The binder in this run covered a broad surface on a contactin-associated protein like 5-1-like from the sea star Asterias, possibly a single domain of the full protein. That surface was made mostly of beta strands and loops, with a small helical patch at one edge.

Target sequence: MTNIPPTISGQVIAVDSDPYDVNINYSIPMEQITSLIDQSTKCYQILTAECKNAKIYDGENQLAWWVSRDGARMPNWGGATTIKGCFCYATDNCVSGNRCNCGANVRASDGGRMDDRTKLPVSALHFGSAAPPKEMSYRIENLMCYTQVP

The starting design was a 70-residue minibinder: SKLKQLLALLQEIEIQKEMHARQYKAMKEWAKENPIAGDPDYQANFVKQLKAQMKVDSEENKAAFDEIMQ

Modelled complex:
């Protein structure tokens, strides 16, 4: 099993502007990361948002997203890349009955594991409506890749 | 061979356990140092999300096992 940490791996970072955009940098070139992913049978990366009143989705409007390694705006916040929403939406488990937990008038979290090797690693994040007095923070973890036992 | 496939599935399950443990530990560390993360509603919501992830993983593992054995 191989891990590739982003430079901000494990840090809790508060979103403090509207819009907020950040590139996610890694210690090795993206070309080498792509080669590792291509040689792996599975990869995953964990991205978590913590929020109060700050939205990831407002109805069908996406206000926050992660960006794939090839620069695509991704519709999911956790879970499969076919989800147009947060992981809780795919499991019918959102606290507000919306596409995400975030945006409710309670402290909440969204995200988790993403494991589409064609889109990983996370290359950037965007938050469109999360600055104070709204509350939004995020934490991104290492890209994790492994091969099945021969 | 079915043996190789079963060993790979066991490796994947072990990695899932490590991932789940790491996510829970990160939430606890956040709760100590971040007033937002220390909120009972946040902790309950996070645990609910983690349990949903664990359930999806368990269901996928069972399906993978069944396919290997067929």
């Amino acid at each position: 099993m191989t891990n590739i940490p982003p430079t901000i791996s494990g840090q809790v970072i508060a979103v403090d502007s509207d819009p907020y955009d950040v590139n996610i940098n890694y210690s090795i070139p993206m070309e080498q990361i792509t080669s590792l992913i291509d040689q792996s049978t599975k990869c995953y990366q964990i991205l978590t948002a913590e929020c109060k009143n700050a939205k990831i989705y407002d109805g069908e409007n996406q206000l926050a997203w992660w960006v794939s390694r090839d620069g695509a705006r991704m519709p999911n916040w956790g879970g499969a890349t076919t989800i147009k929403g947060c992981f809780c939406y795919a499991t019918d488990n959102c606290v507000s009955g919306n596409r995400c937990n975030c945006g409710a008038n309670v402290r909440a979290s969204d995200g988790g594991r993403m494991d589409d090797r064609t889109k990983l690693p996370v290359s950037a994040l965007h938050f469109g409506s999360a600055a104070p007095p709204k509350e939004m923070s995020y934490r991104i973890e290492n890209l994790m890749c492994y091969t099945q036992v021969p | 061979s079915k043996l190789k496939q079963l060993l790979a599935l066991l490796q994947e399950i072990e990695i899932q356990k490590e991932m789940h443990a790491r996510q829970y530990k990160a939430m606890k560390e956040w709760a100590k140092e971040n007033p937002i993360a220390g909120d009972p509603d946040y902790q309950a919501n996070f645990v609910k999300q983690l349990k949903a992830q664990m359930k999806v993983d368990s269901e996928e593992n069972k399906a993978a096992f069944d396919e290997i054995m067929q």

Every structure and effect described here came from computer prediction, and none was confirmed by experiment.

In the starting model, the binder's first helix lay across the target's Tyr44, Ile46 and Tyr146. A connecting loop met the target's Arg107, and the second helix ran past Ser109 toward Phe87. Each trial was made on the best design so far, called the template, and compared with it.

## Trial 1: positions 41 and 46

Changing aspartate 41 to tryptophan and phenylalanine 46 to histidine seemed to diminish predicted affinity. Asp41 had only grazed the target's Arg107, whereas the tryptophan spread over Val95, Val106, Arg107 and Ala108. His46 hydrogen bonded to the target's Ser109, which the phenylalanine had hardly reached. In the first helix, however, Ile15 came off the target's Tyr44 and Met19 came off Ile46. The local gains may have cost packing elsewhere, though neither edit could be blamed individually.

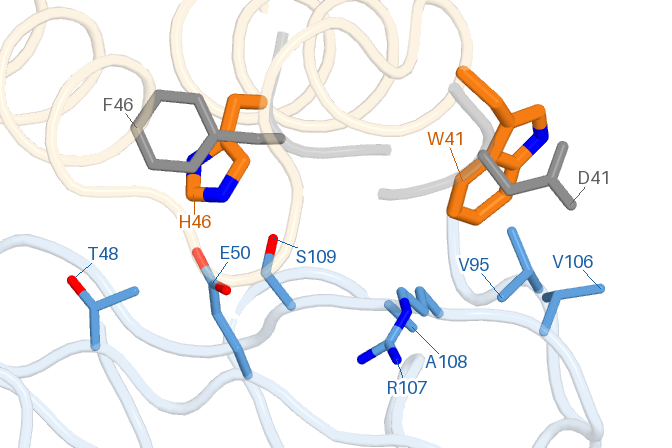
Aspartate 41 to tryptophan and phenylalanine 46 to histidine near the target's Val95, Arg107 and Ser109, with old side chains gray, new ones orange and target residues blue. Here and below, any dashes link polar atoms that lie close in one sampled model; some don't hold up in repeat predictions, and the text doesn't count them.

## Trial 2: position 8

Introducing alanine 8 to leucine sharply decreased predicted affinity. Ala8, early in the first helix, had lightly brushed the target's Val149. With leucine there, the binder could not be placed with confidence. The larger side chain may have lacked room, but there was no reliable structure to show it.

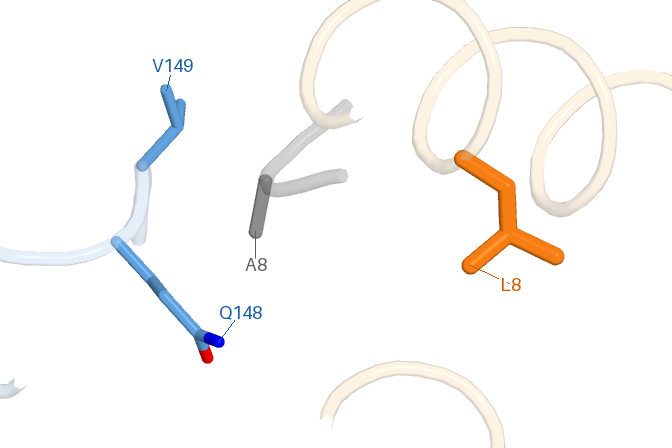
Alanine 8 to leucine, overlaid on the earlier design's pose, beside the target's Gln148 and Val149.

## Trial 3: positions 49 and 52

The variant with glutamine 49 to asparagine and alanine 52 to isoleucine was predicted to bind more tightly than the template. Both positions sat in the second helix. Asn49 kept the glutamine's hydrogen bond to the backbone of the target's Ser109 and added bonds to that residue's side chain and to Asn101. Ile52 rested against the target's Thr91 and Asn93, where alanine had made only glancing contact. A compact amide and a fuller hydrophobic side chain apparently suited this edge, and both edits were carried forward.

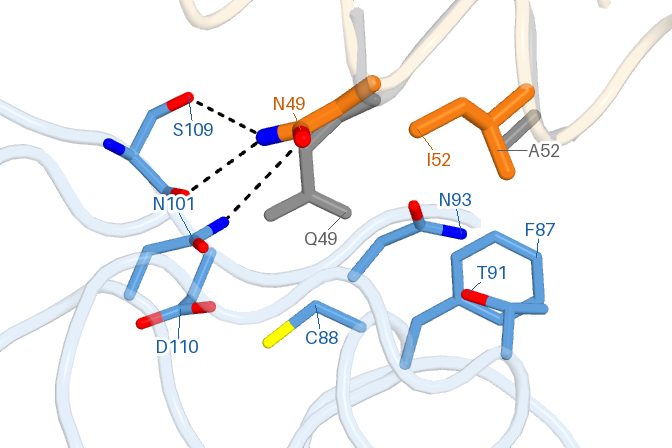
Glutamine 49 to asparagine and alanine 52 to isoleucine, with the target's Thr91, Asn93, Asn101 and Ser109.

## Trial 4: positions 7 and 39

For leucine 7 to alanine with aspartate 39 to glutamate, the predicted effect on binding was negative. Ala7 gave up the leucine's faint contact with the target's Pro150. In the loop, Glu39 kept the aspartate's salt bridge to the target's Arg107. Elsewhere, the binder's Phe46 left Thr48 and Asn49 lost its bond to the Ser109 side chain. The two edits' contributions could not be separated here.

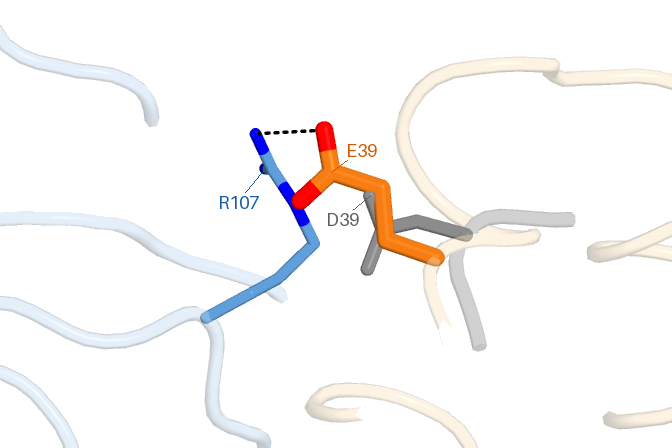
Aspartate 39 to glutamate beside the target's Arg107.

## Trial 5: position 49

Reverting asparagine 49 to glutamine appeared to weaken binding in the model. With Ile52 still in place, the glutamine only skimmed the target's Cys88, Asn93 and Asn101, and the hydrogen bonds to Asn101 and Ser109 were gone. Both side chains end in an amide, so the extra methylene probably put that group out of register with its partners.

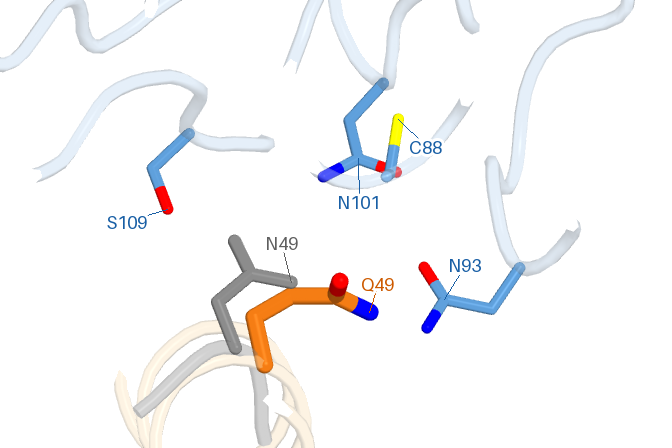
Asparagine 49 to glutamine among the target's Cys88, Asn93, Asn101 and Ser109.

## Trial 6: position 52

Reverting isoleucine 52 to alanine decreased the computed affinity. Alanine still touched the target's Thr91 but no longer reached Asn93, and the binder's Asn49 lost its bond to the Ser109 side chain. Isoleucine's bulk probably filled this edge better. Together, the two reversions indicated that Asn49 and Ile52 each contributed.

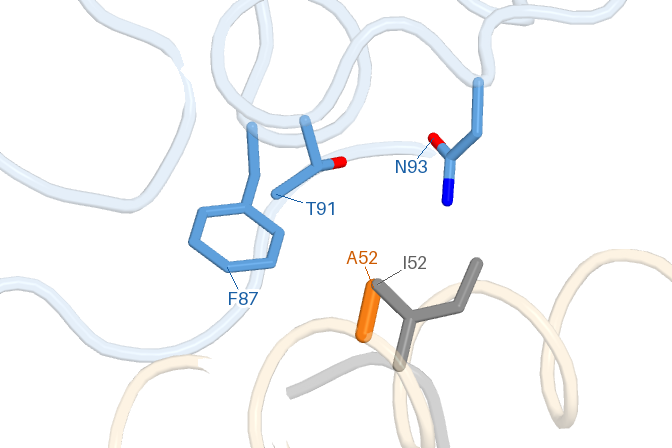
Isoleucine 52 to alanine near the target's Phe87, Thr91 and Asn93.

## Trial 7: position 30

The tryptophan 30 to tyrosine variant was predicted to bind less tightly than the template. Late in the first helix, Trp30 had lain against the target's Val12, Thr48 and Arg139. Tyrosine kept Val12 and picked up Glu50 but left the others, while the binder's Gln11 let go of Val149. Losing touch with Arg139 may have mattered, though the distant change clouded that reading.

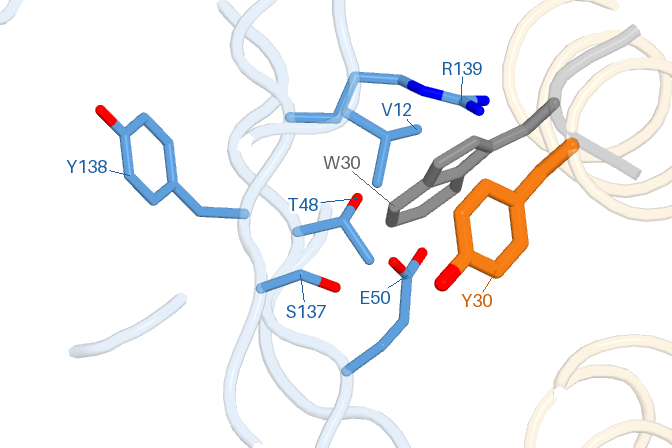
Tryptophan 30 to tyrosine with the target's Val12, Thr48, Glu50 and Arg139.

## Trial 8: position 56

The predicted outlook for valine 56 to histidine was unfavorable. Val56, in the second helix, had made slight contact with the target's Thr91, and histidine settled against both Phe87 and Thr91. Meanwhile, the binder's Asn49 lost its hydrogen bonds to Asn101 and the Ser109 backbone. The ring may have nudged the helix away from those more valuable partners.

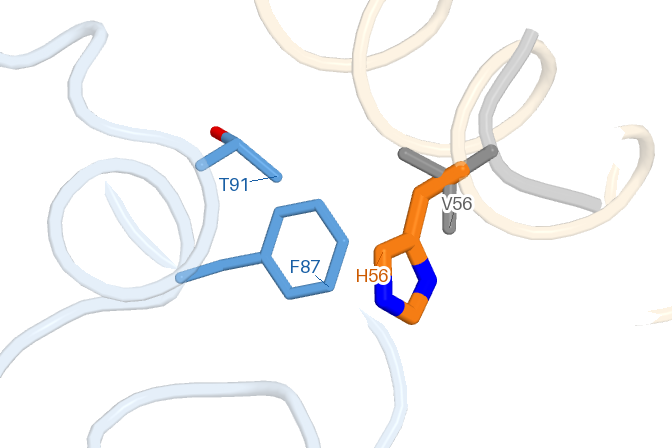
Valine 56 to histidine beside the target's Phe87 and Thr91.

## Trial 9: positions 23 and 57

Changing glutamine 23 to histidine and aspartate 57 to lysine seemed to lower predicted affinity. His23 leaned on the target's Ile46, as glutamine had. Asp57 had formed a salt bridge with the target's Arg113, and lysine put a positive charge beside that arginine instead. Repulsion was the likelier cause, although neither edit was tested alone.

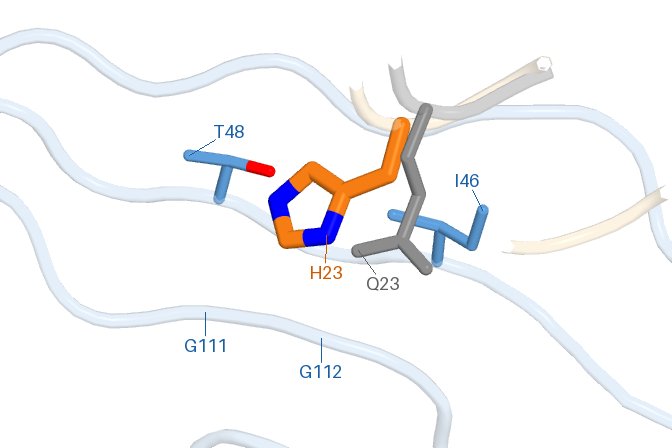
Glutamine 23 to histidine near the target's Ile46 and Thr48.

## Trial 10: position 46

Introducing phenylalanine 46 to tyrosine increased predicted affinity. Both rings sat against the target's Thr48, and the added hydroxyl showed no hydrogen bond to the target. The binder's Trp30 gained contact with Glu141, while Gln11 left Val149 and Asn49 lost its bond to the Ser109 side chain. A hydroxyl might suit these fairly polar surroundings, but the contacts did not explain the gain. Tyr46 joined the template.

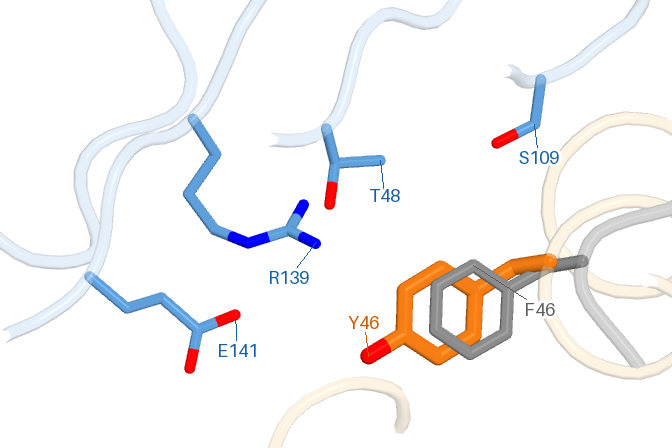
Phenylalanine 46 to tyrosine with the target's Thr48, Ser109, Arg139 and Glu141.

## Trial 11: position 49

On the new template, the asparagine 49 to glutamine variant was predicted to bind far less tightly. Hydrogen bonds to the target's Asn101 and Ser109 backbone gave way to marginal contacts with Phe87, Asn101 and Ser109. Once more, the longer amide appeared unable to adopt asparagine's geometry.

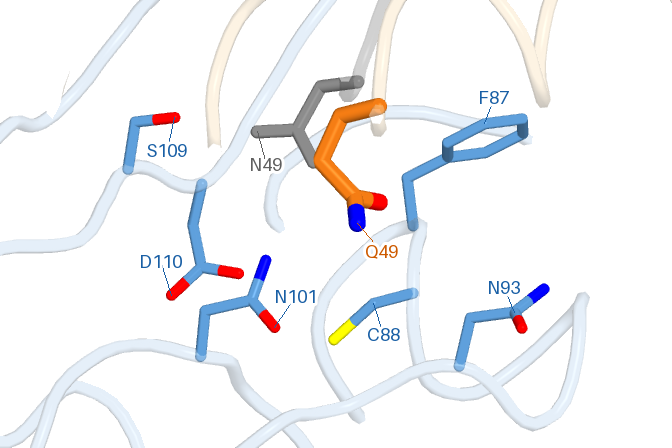
Asparagine 49 to glutamine near the target's Phe87, Asn101 and Ser109.

## Trial 12: position 11

For glutamine 11 to glutamate, the computed effect on binding was negative. Gln11, in the first helix, had hydrogen bonded to the target's Gln148 and the backbone of Thr147. Glutamate stayed against Gln148 but made neither bond. An amide can donate hydrogen bonds while a charged carboxylate only accepts them, so this spot probably needed a donor.

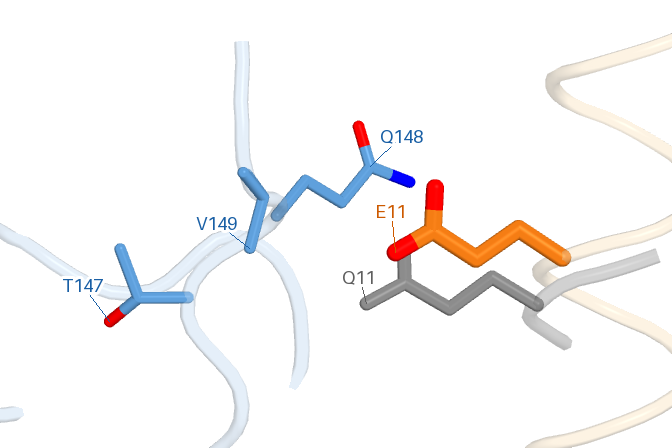
Glutamine 11 to glutamate beside the target's Thr147, Gln148 and Val149.

## Trial 13: position 49

Changing asparagine 49 to tyrosine seemed to diminish predicted affinity greatly. The ring lay on the target's Phe87, and the residue bonded to the Gly111 backbone instead of Asn101 and Ser109. The whole binder shifted, with Ile15 leaving the target's Lys42 and Glu18 losing its hydrogen bond to Tyr146. Tyrosine was probably too large to fit without moving both helices.

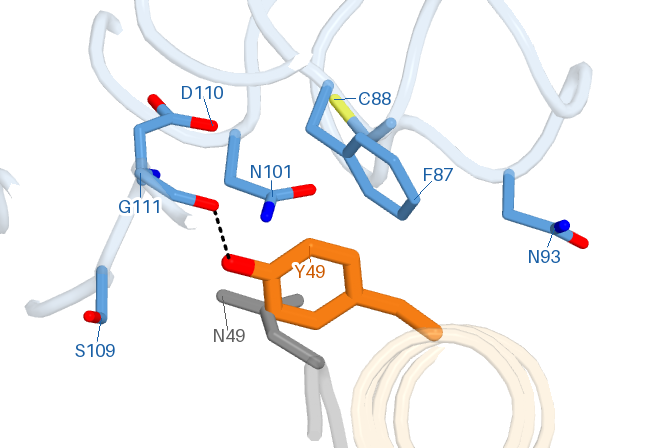
Asparagine 49 to tyrosine with the target's Phe87, Asn101, Ser109 and Gly111.

## Trial 14: position 39

Introducing aspartate 39 to glutamate alone caused a large drop in predicted affinity. As in trial 4, the packing and salt bridge with the target's Arg107 survived, so the direct contacts offered no explanation. Nearby, the binder's Asp41 left Arg107 and Tyr42 left Cys51. The longer acid may have kept its bridge only by displacing the loop and its neighbors.

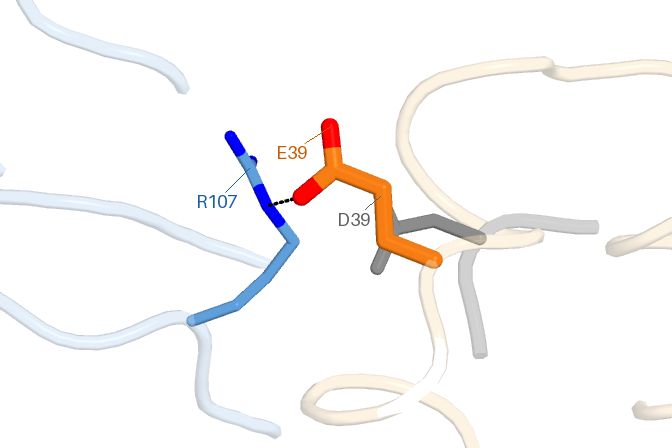
Aspartate 39 to glutamate next to the target's Arg107.

## Trial 15: position 26

The alanine 26 to lysine variant was predicted to bind more tightly than the template. Ala26, in the first helix, had no consistent partner, whereas lysine reached the target's Glu141 and formed a salt bridge. The binder's Gln23 also gained a hydrogen bond to that glutamate, and Ile36 settled onto Glu50 and Arg107. A long, positive side chain probably helped by engaging an underused acid. Lys26 was carried forward.

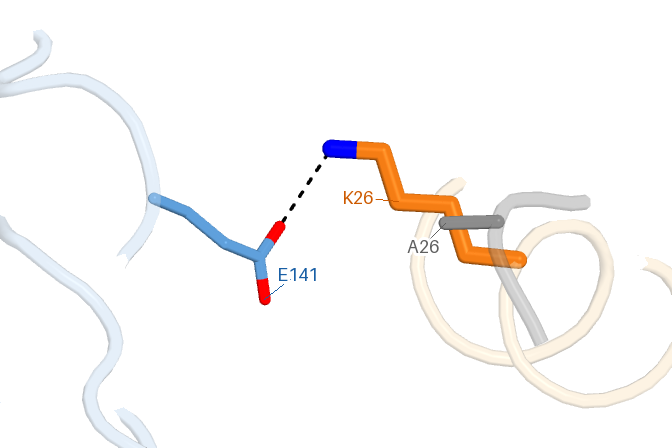
Alanine 26 to lysine beside the target's Glu141.

## Trial 16: position 41

The predicted outlook for aspartate 41 to glutamate was poorer binding. Aspartate had only grazed the target's Val106 and Arg107, while glutamate pressed against Arg107 and bonded to its backbone. However, the binder's Tyr42 lost its backbone-to-backbone hydrogen bond with Arg107, and Ile36 came off Glu50 and Arg107. The new contact apparently displaced better ones.

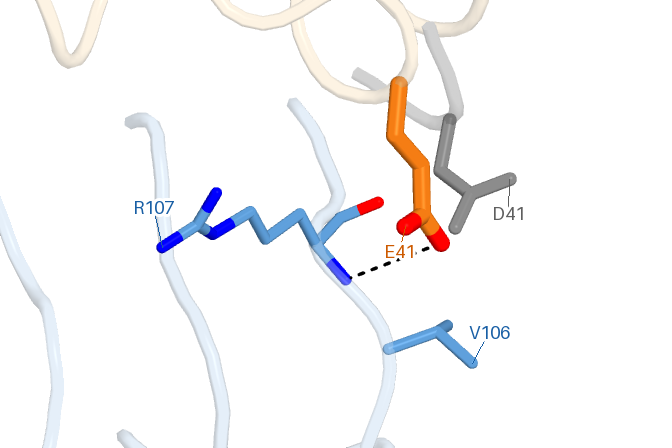
Aspartate 41 to glutamate near the target's Val106 and Arg107.

## Trial 17: positions 41 and 49

Combining aspartate 41 to glutamate with asparagine 49 to glutamine seemed to weaken predicted binding severely. Glu41 again lay against the target's Arg107, while Gln49 touched Gly111 and lacked asparagine's bonds to Asn101 and Ser109. In the first helix, Glu12 and Ile15 lost their packing against the target's Lys42. Each edit had been unfavorable alone, and neither rescued the other.

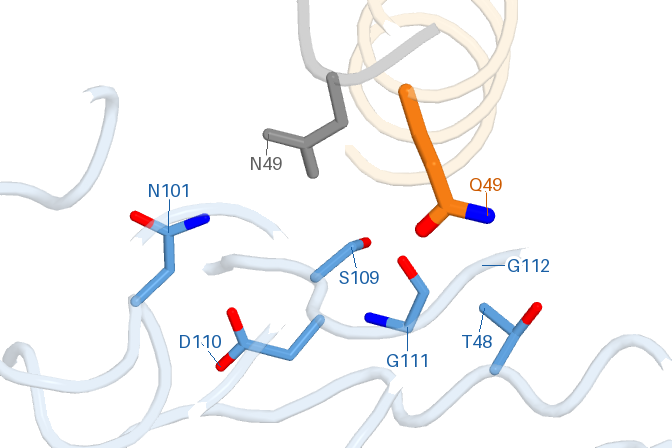
Asparagine 49 to glutamine with the target's Asn101, Ser109 and Gly111.

## Trial 18: position 30

Introducing tryptophan 30 to serine left predicted affinity about unchanged. Tryptophan had covered the target's Arg139 and Glu141, and serine replaced that packing with a hydrogen bond to Arg139. The binder's Lys26 stayed against Glu141, though without its salt bridge. A large ring was apparently dispensable here. Staying in touch with Arg139, as tyrosine had not on an earlier template, may have counted for more. The template kept Trp30.

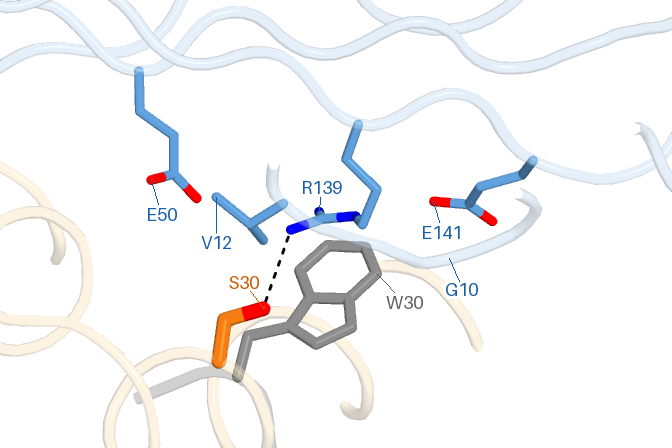
Tryptophan 30 to serine near the target's Arg139 and Glu141.

## The final design

The best design overall came from trial 15 and carried Lys26, Tyr46, Asn49 and Ile52. It was predicted to bind far more tightly than the starting design, with a confidently modelled interface.

Final sequence: SKLKQLLALLQEIEIQKEMHARQYKKMKEWAKENPIAGDPDYQANYVKNLKIQMKVDSEENKAAFDEIMQ

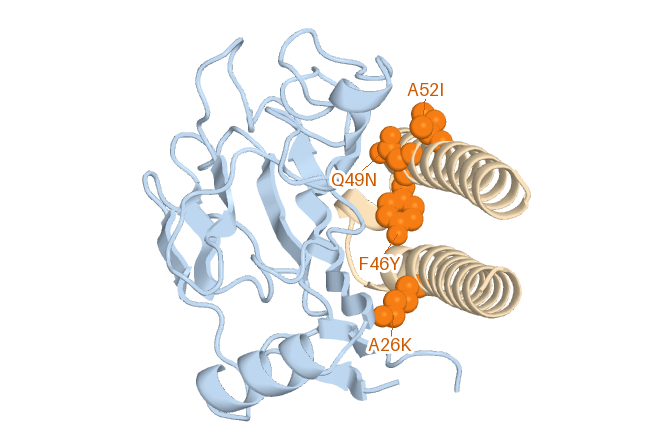
The whole final complex, with the target pale blue, the binder pale orange and the side chains that differ from the start as orange spheres.

## What this target wants from a binder

Along the first helix, the predictions favored a hydrogen bond donor at position 11 for the target's Thr147 to Val149 stretch, and lysine at 26 for Glu141. Between them, the binder's Ile15 and Met19 supplied hydrophobic packing around the target's Tyr44, Ile46 and Tyr146, and Glu12 paired with Lys42, although these three positions were never varied. Position 30 accepted tryptophan or serine, both touching the target's Arg139.

In the loop and second helix, the predictions favored short acids at 39 and 57, facing the target's Arg107 and Arg113, with less direct evidence for 57. The binder's Tyr42, also never varied, lay along the target's Arg107 to Ser109 segment. Tyrosine was preferred at 46, ending up against Ser109, and isoleucine at 52, against Phe87, Thr91 and Asn93. The best-supported preference was asparagine at 49, bonded to the target's Asn101 and Ser109 backbone.

The predictions argued against larger side chains at binder positions 8, 39, 41, 49 and 56, against glutamate at 11 and tyrosine at 30, and probably against a positive charge at 57. Several of those edits gained a local contact while established ones disappeared, so the designs favored were those that extended the interface with both helices still seated.